Recognising a charged surface on holo-[acyl-carrier-protein] synthase

A protein surface that mixes charges with hydrocarbon poses a double problem. Its nonpolar patches invite burial, but any charged group covered along with them gives up water and needs a partner in return. The site on holo-[acyl-carrier-protein] synthase from an Acidimicrobiaceae bacterium was of this kind, with arginines, lysines and carboxylates lying among leucines, methionines and phenylalanines.

The target sequence was: MSTRSSILFKVVSIRTGIDILEVHRMRESILRTPNLRERLFFESEISFAYARANPYGALAARFCAKEAAMKALGKGMRGARFREIEVIRLPTGEPTLRFFGGAKETFLELGVVSLSVSMSHSETIASALCAFVIDEEVTPRS

The starting design, a 77-residue minibinder, was: MLEKQLEKVLREVLKDEDNPDEIISDFFNYGFSEPVYIDGDNIKILGSGFITPDYYIRYSYEDGELDYKIFNFKKDQ

Predicted starting complex, target first:
Amino acid sequence: MSTRSSILFKVVSIRTGIDILEVHRMRESILRTPNLRERLFFESEISFAYARANPYGALAARFCAKEAAMKALGKGMRGARFREIEVIRLPTGEPTLRFFGGAKETFLELGVVSLSVSMSHSETIASALCAFVIDEEVTPRS
Amino acid sequence: MLEKQLEKVLREVLKDEDNPDEIISDFFNYGFSEPVYIDGDNIKILGSGFITPDYYIRYSYEDGELDYKIFNFKKDQ
């Protein structure tokens, strides 16, 4: 029987993004420009937000989540459009992200094996954090 | 420096505004993000923020070079 461990070390890296936003900035932009809400958000995100007591807080939080995810993706500011990142809720109620277009291509290239997103807001401030766990190749050097 | 290069961009965006100095000051106080990523000898800053209700910026700064995207919310971009 071998007494030596044959367990490979799994090398992971973590990429994060965080964003904070004053809720009034989101509200002012949306109220000022017709159709901006639909250009920034998916119908699922809008429906969720307007079911809340503070719809603009919920929208601002989702905007923060998109920006946090864009920062965690780390590539090209020009490739991640707002509607390329959707905040969705799993059947459990947990939030997660869905990616489209160029953002999806970048997400797949990174080799993300786990994703977490968290959002919070008050009446005046919204914030979100996004974290990707990336499975790096095992390096044979020790 | 990042702030100097970014200010030039903001002033171009705000060239038709009456009070660009106040708007730029507000951006650096409230909209400016300084996430620093170090990967070996590289330093990369990724940030974003509202300039006005009509203009939003995303930017990166790496090796002394600013790259950015201005979103004009009044126009489809």
């Amino acid at each position: 029987m071998s007494t030596r461990s044959s367990i490979l070390f799994k090398v992971v890296s973590i990429r994060t993004g965080i964003d904070i936003l004053e809720v009034h900035r989101m509200r002012e932009s949306i109220l000022r420009t017709p159709n901006l809400r639909e250009r920034l958000f998916f119908e699922s995100e809008i429906s969720f937000a307007y079911a809340r007591a503070n719809p603009y807080g919920a929208l601002a939080a989702r905007f923060c989540a998109k920006e946090a995810a864009m920062k965690a993706l780390g590539k090209g500011m020009r490739g991640a459009r707002f509607r390329e990142i959707e905040v969705i809720r799993l059947p459990t109620g947990e939030p997660t992200l869905r990616f489209f277009g160029g953002a999806k291509e970048t997400f797949l290239e990174l080799g993300v094996v786990s994703l977490s997103v968290s959002m919070s807001h008050s009446e005046t401030i919204a914030s979100a954090l996004c974290a990707f766990v990336i499975d790096e190749e095992v390096t044979p050097r020790s | 420096m990042l702030e100097k290069q970014l200010e030039k961009v903001l002033r171009e965006v705000l060239k038709d505004e009456d009070n660009p100095d106040e708007i730029i000051s507000d951006f650096f106080n409230y909209g400016f993000s300084e996430p620093v990523y170090i990967d070996g000898d590289n330093i990369k800053i990724l940030g974003s923020g509202f300039i006005t209700p009509d203009y939003y910026i995303r930017y990166s700064y790496e090796d002394g070079e600013l790259d950015y995207k201005i979103f004009n919310f009044k126009k489809d971009q």

All the structures described here, and every gain, loss or absence of effect, were estimated by computation rather than measured. Each round made one replacement in the binder and compared the result with the incumbent, the best design up to that point.

The first round tested Phe73→His. This binder loop residue had rested against the target's Ser29 and Leu36, with its backbone hydrogen-bonded to Arg39. The replacement was predicted to be severely damaging. No reliable bound arrangement emerged, so the explanation was only an inference: a smaller, polar ring probably suited the hydrocarbon of Leu36 less well.

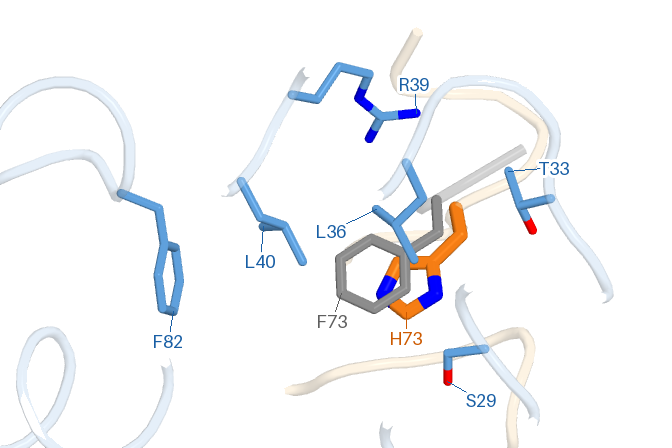
Phe73→His, with the old side chain in gray, the new one in orange, and target residues including Ser29, Leu36 and Arg39 in blue. Each close-up shows one of several predicted models, with close polar atoms joined by dashes; the text counts only contacts that most of the models share.

Round two made Ser60→Tyr in the binder's third strand, where serine had touched the target's Met77. Predicted binding was stronger, and the variant became the incumbent. Tyrosine lay against the target's Lys75, perhaps because a broad ring could reach and cover the lysine's methylene groups. The binder's Arg58 and Asp67 also made new contacts with the target's Arg78, although Arg58 left Met77 and the binder's Tyr68 lost its backbone hydrogen bond to Arg78.

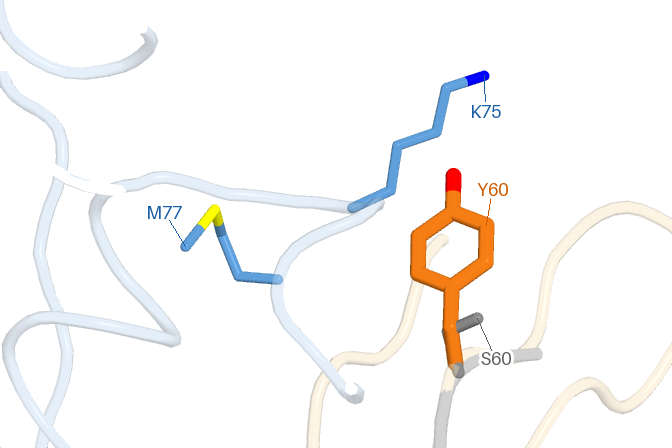
Ser60→Tyr beside the target's Lys75 and Met77.

Next came Lys74→Asp, at a loop position where the binder's lysine had stood near the like charge of the target's Arg32. Predicted binding was much weaker, and the complex could not be modelled with confidence. Removing a repulsion should have helped on electrostatic grounds, and the contacts left the result unexplained.

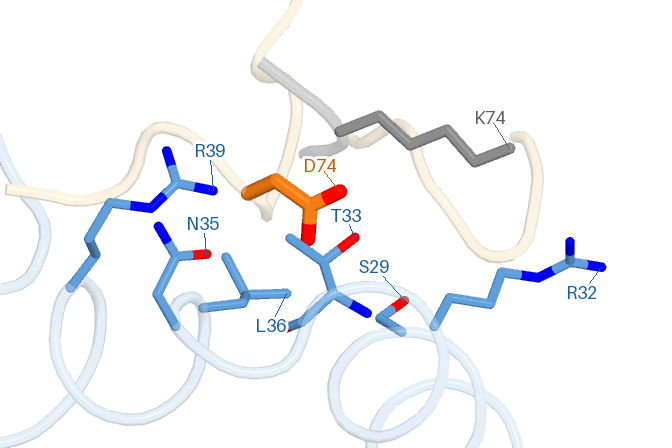
Lys74→Asp, laid onto the earlier design's pose, near the target's Ser29, Arg32 and Arg39.

In round four, Lys69→Tyr replaced a side chain of the fourth strand that had lain along the target's Arg78. This was predicted to be highly damaging, and no dependable pose was found. A flexible chain may have fitted beside the arginine in a way that a rigid ring could not.

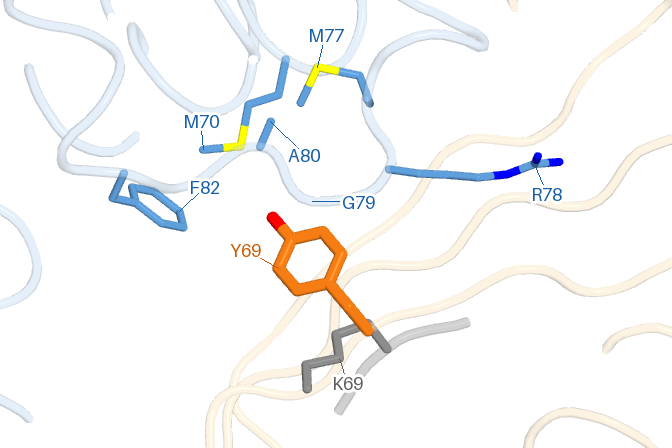
Lys69→Tyr near the target's Met77, Arg78 and Gly79.

Pro53→Asp followed. The loop proline had nestled against the target's Glu28 and Arg32, with a backbone hydrogen bond to Ser29. Predicted binding was weaker. Aspartate kept that bond and formed salt bridges to the target's Arg25 and Arg32, but it also sat close to the negative Glu28. Elsewhere, the binder's Phe50 left Met26, and its Phe73 shifted from Ser29 toward Phe63 and Phe82. The ion pairs apparently did not repay the repulsion and the loss of proline's packing and rigidity.

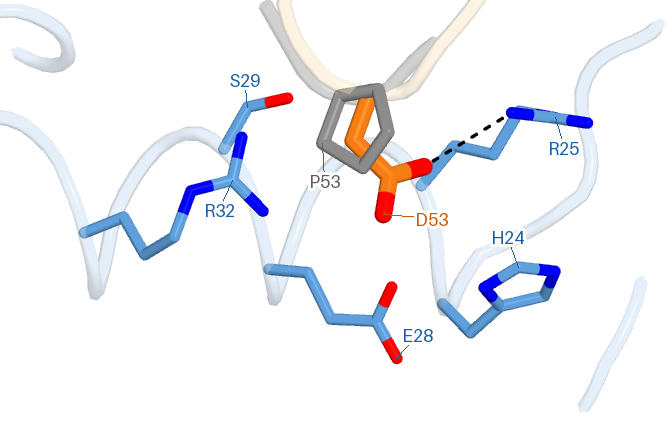
Pro53→Asp among the target's Arg25, Glu28, Ser29 and Arg32.

Round six tried Phe50→Leu in the second strand, where the ring had spanned the target's Leu21, Arg25, Met26 and Phe63. The change was predicted to be damaging. Leucine still touched Leu21 and Arg25, adding a backbone hydrogen bond to the latter, but it reached neither Met26 nor Phe63. The binder's Ser48 also lost its hydrogen bond to the target's Glu67. Being nonpolar was seemingly not enough without the ring's breadth.

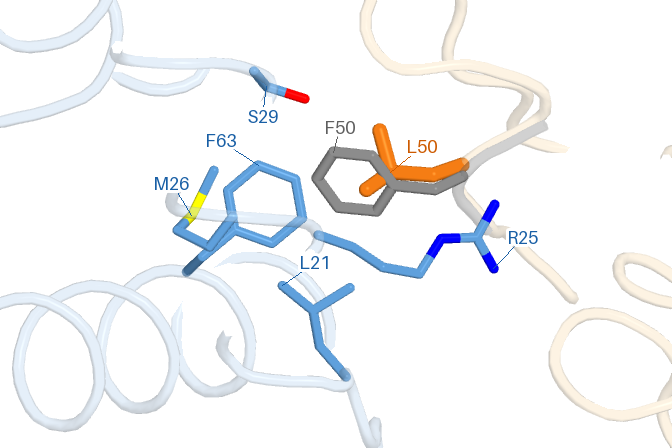
Phe50→Leu facing the target's Leu21, Arg25, Met26 and Phe63.

Phe50→His then put a different ring in place of the phenylalanine that covered this patch. Predicted binding fell sharply, and the binder had no trustworthy placement. Together with the leucine result, this suggested that the patch called for both size and nonpolar character.

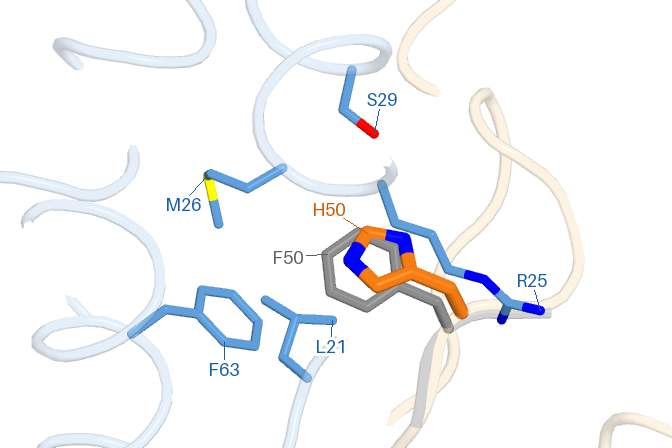
Phe50→His facing the target's Leu21, Arg25, Met26 and Phe63.

Round eight introduced Pro35→Ser in the first strand, where proline had made no lasting contact with the target. The replacement was predicted to be highly advantageous and was carried forward with Tyr60. Serine itself only grazed the target's Ile18 and Lys71. However, the binder's Ser33 now lay against Asp19 and hydrogen-bonded to the backbone of Ile20, and its Asp26 formed a salt bridge with Arg25, while the bond from Ser48 to the target's Glu67 was lost. Proline restricts the backbone and lacks an amide hydrogen, so removing it plausibly let this strand settle against the target's strand.

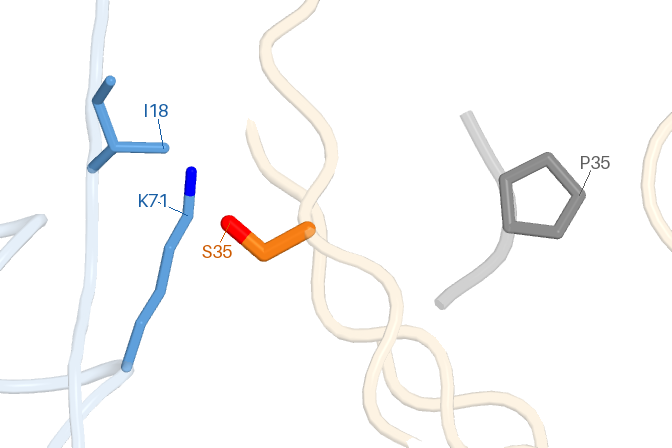
Pro35→Ser near the target's Ile18 and Lys71, with the old binder laid onto the new pose.

Lys69→Tyr was tested again on this new incumbent, in which the lysine still rested on the target's Arg78. Predicted binding was far weaker. The tyrosine found no stable partner, and the binder lost the links from Asp26 to Arg25 and from Ser33 to Asp19 and Ile20. The poor fit of a ring here seemed to unsettle even distant parts of the interface.

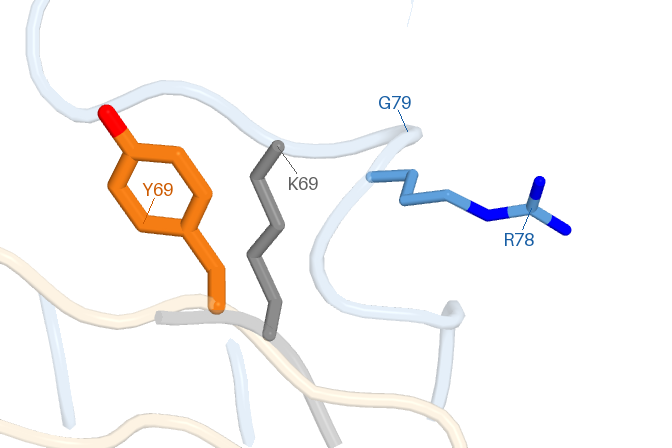
Lys69→Tyr beside the target's Arg78 and Gly79.

In round ten, Phe73→Tyr added a hydroxyl to the ring that lay on the target's Ser29 and Leu36 and whose backbone bonded to Arg39. The predicted damage was large, with no convincing complex. Histidine and tyrosine both brought polar atoms to this position, which suggested that its surroundings favored a plain hydrocarbon ring.

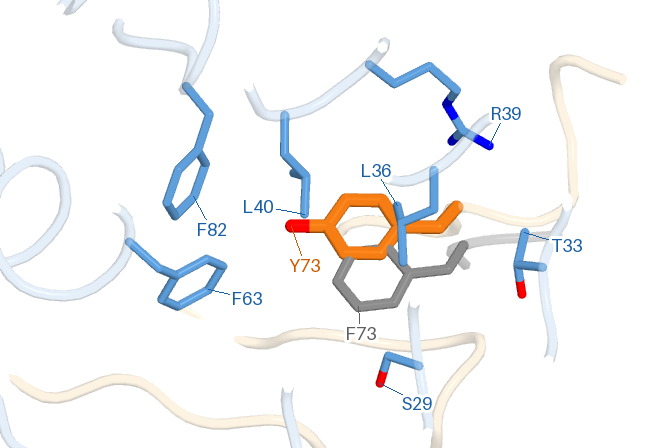
Phe73→Tyr among target residues including Ser29, Leu36, Leu40 and Phe63.

Ser33→Glu altered a first-strand residue that had touched the target's Asp19 and hydrogen-bonded to Asp19, Lys71 and the backbone of Ile20. It was predicted to be damaging. Glutamate leaned on Ile20 but kept none of those bonds, and it brought its charge close to that of Asp19. The salt bridge from the binder's Asp26 to Arg25 disappeared too. Lost hydrogen bonds, compounded by repulsion, were the likely cause.

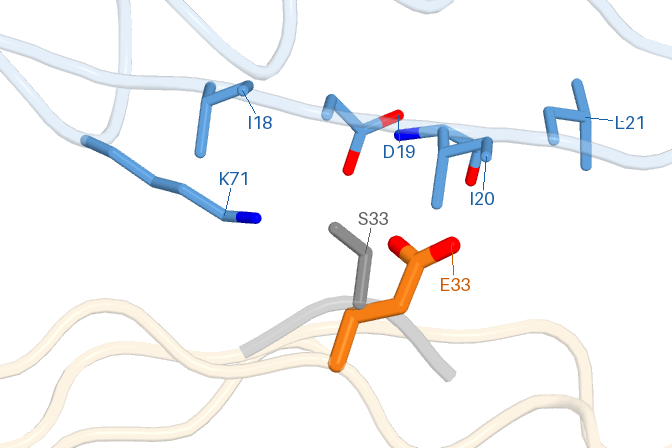
Ser33→Glu near the target's Asp19, Ile20 and Lys71.

Round twelve made Phe71→Leu in the fourth strand, where the ring had covered the target's Gly79 and Phe82. The variant's predicted binding was weaker. Leucine retained only Phe82, and the binder's Tyr56 lost touch with that residue. The binder's Ser48 regained its bond to the target's Glu67, while Arg58 lost one to the Met77 backbone. A flat ring probably lay better over the glycine and helped hold the aromatic cluster together.

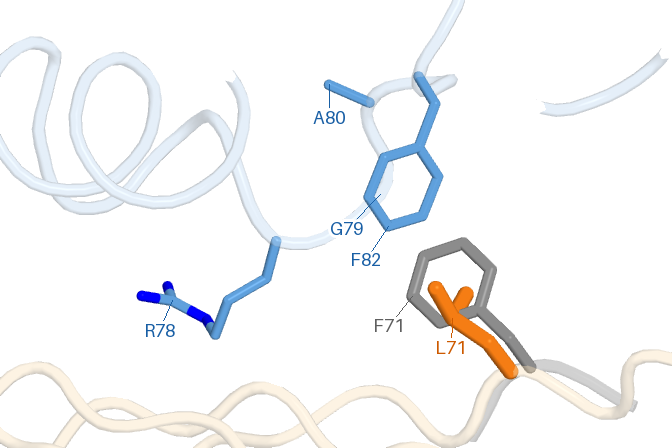
Phe71→Leu beside the target's Gly79 and Phe82.

Thr52→Asp changed a second-strand residue that had only brushed the target's Ser29. This was predicted to be damaging. Aspartate was just as marginal a contact, yet the binder's Asp26 lost Arg25 and its Ser33 lost Asp19 and Ile20, while its Phe73 gained Phe82. Local contacts did not account for this, although threonine generally suits strands better than aspartate does.

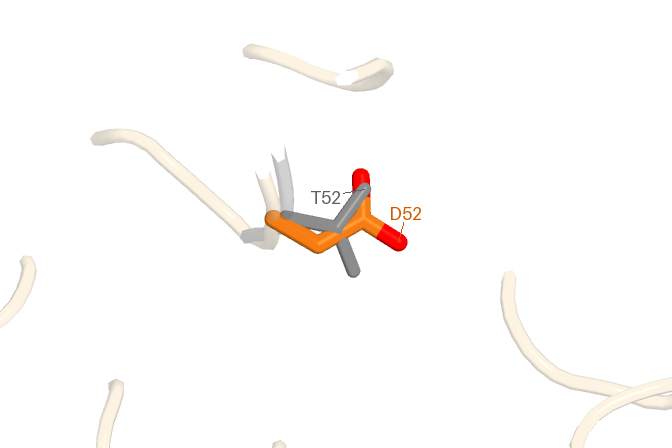
Thr52→Asp, with no target residue close enough to be drawn.

In round fourteen, Tyr30→Trp enlarged a ring on the binder's second helix that had skimmed the target's Glu22 and Arg25. Weaker binding was predicted. Tryptophan made the same glancing contacts, so its bulk bought no evident packing, and the reason for the decline remained unclear.

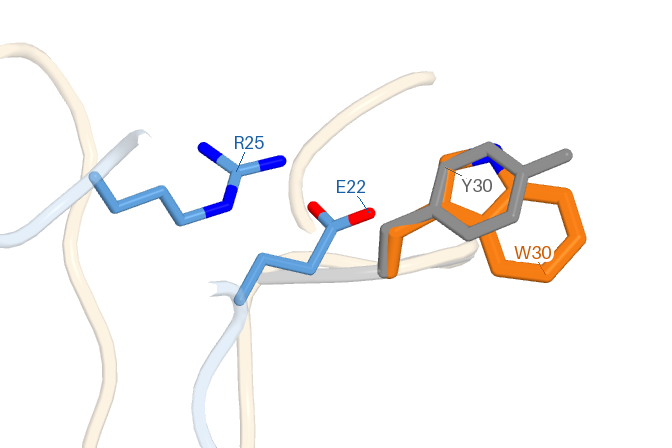
Tyr30→Trp near the target's Glu22 and Arg25.

Ser33→Leu returned to the serine that bonded to the target's Asp19, Ile20 and Lys71. The replacement was predicted to be damaging. Leucine held no persistent contact, and the binder's Asp26, Phe50 and Tyr60 parted from Arg25, Met26 and Arg78, respectively. Since charged and nonpolar substitutes had both fared worse, serine's small size and hydroxyl appeared to be what mattered.

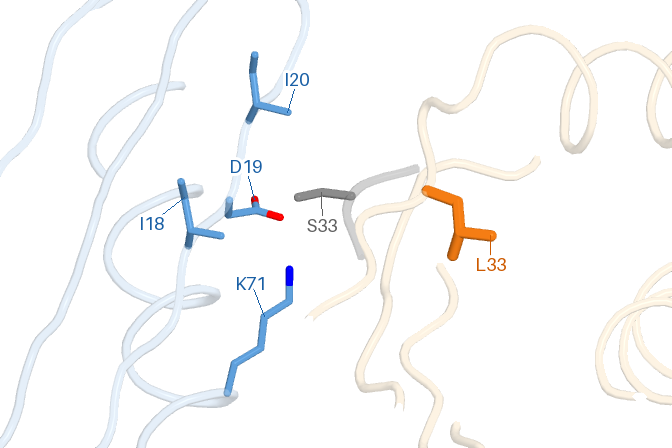
Ser33→Leu near the target's Ile18, Asp19, Ile20 and Lys71.

Round sixteen tested Tyr60→Asp, the tyrosine by then resting on both Lys75 and Arg78 of the target. Predicted binding weakened. Aspartate formed a salt bridge with Arg78 but gave up the ring's packing, and the binder's Ser33 lost contacts with Asp19 and Ile20. As the comparison with serine had also implied, covering these long basic side chains seemed worth more than offering a short polar group.

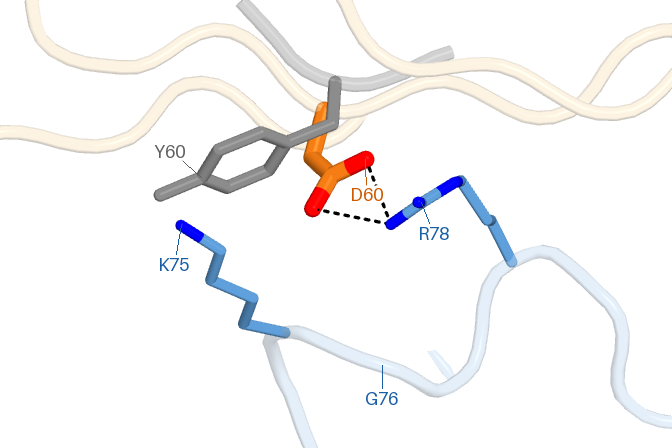
Tyr60→Asp near the target's Lys75 and Arg78.

Arg58→Tyr replaced a third-strand residue that had formed a salt bridge with the target's Glu67, lain against Met70, Arg78 and Phe82, and hydrogen-bonded to the backbones of Met77, Arg78 and Ala80. It was predicted to be severely damaging, and no credible pose remained. Tyrosine presumably could neither balance the glutamate's charge nor serve the loop's carbonyls as a guanidinium group did.

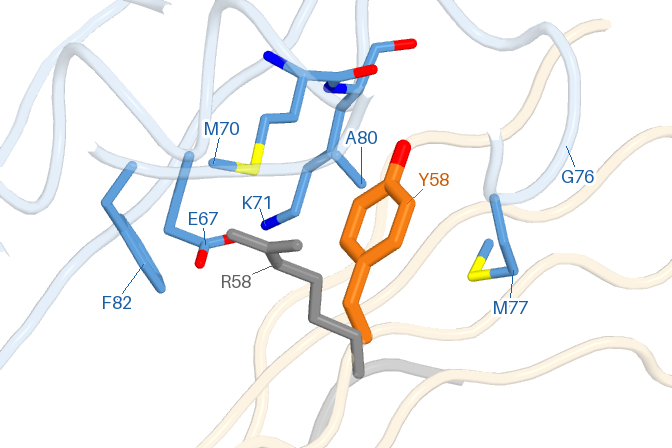
Arg58→Tyr among target residues including Glu67, Met70, Met77, Ala80 and Phe82.

Round eighteen made Glu3→Lys in the binder's first helix, where glutamate had no regular contact with the target. Predicted binding was stronger, and the replacement was kept. Lysine made no steady contact either. Elsewhere, the binder's Ser33 gained packing on Ile20, Ser35 a hydrogen bond to Lys71 and Phe50 a contact with Ser29, while Leu46 left Gly74. Any effect was presumably indirect, and the contacts did not reveal its origin.

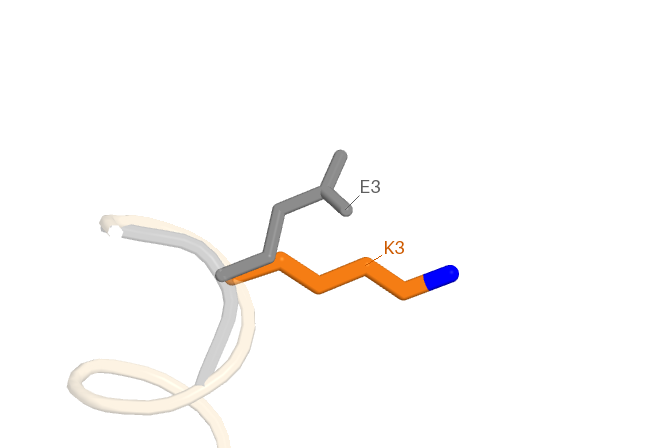
Glu3→Lys, with no target residue close enough to be drawn.

The best design overall carried Glu3→Lys, Pro35→Ser and Ser60→Tyr. Its interface was modelled with confidence, and its predicted binding was far stronger than that of the starting design.

Its sequence was: MLKKQLEKVLREVLKDEDNPDEIISDFFNYGFSESVYIDGDNIKILGSGFITPDYYIRYYYEDGELDYKIFNFKKDQ

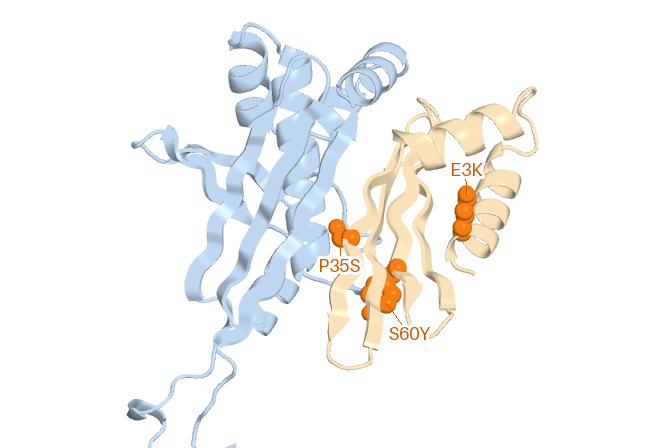
The whole final complex, with the target pale blue, the binder pale orange, and the side chains that differ from the start as orange spheres.

The predictions favored a binder that met each part of the site in kind. Nonpolar patches wanted phenylalanine: at binder position 50 over the target's Leu21, Met26 and Phe63, at 71 over Gly79 and Phe82, and at 73 against Leu36. The target's Glu67 and nearby loop carbonyls were served by the binder's Arg58, with Tyr56, never varied, also bonding to that glutamate. The target's strand from Ile18 to Ile20, together with Lys71, favored small hydrogen-bonding serines at binder positions 33 and 35. Its exposed basic residues favored packing partners, namely the binder's Tyr60 on Lys75, Lys69 along Arg78 and Pro53 against Arg32.

The predictions disfavored proline at binder position 35, long or bulky side chains at 33, tyrosine at 58 or 69, and smaller or more polar substitutes for the phenylalanines. Above all, the target's many positive charges were no general invitation to add carboxylates: every such replacement tried weakened predicted binding, even when it formed a salt bridge.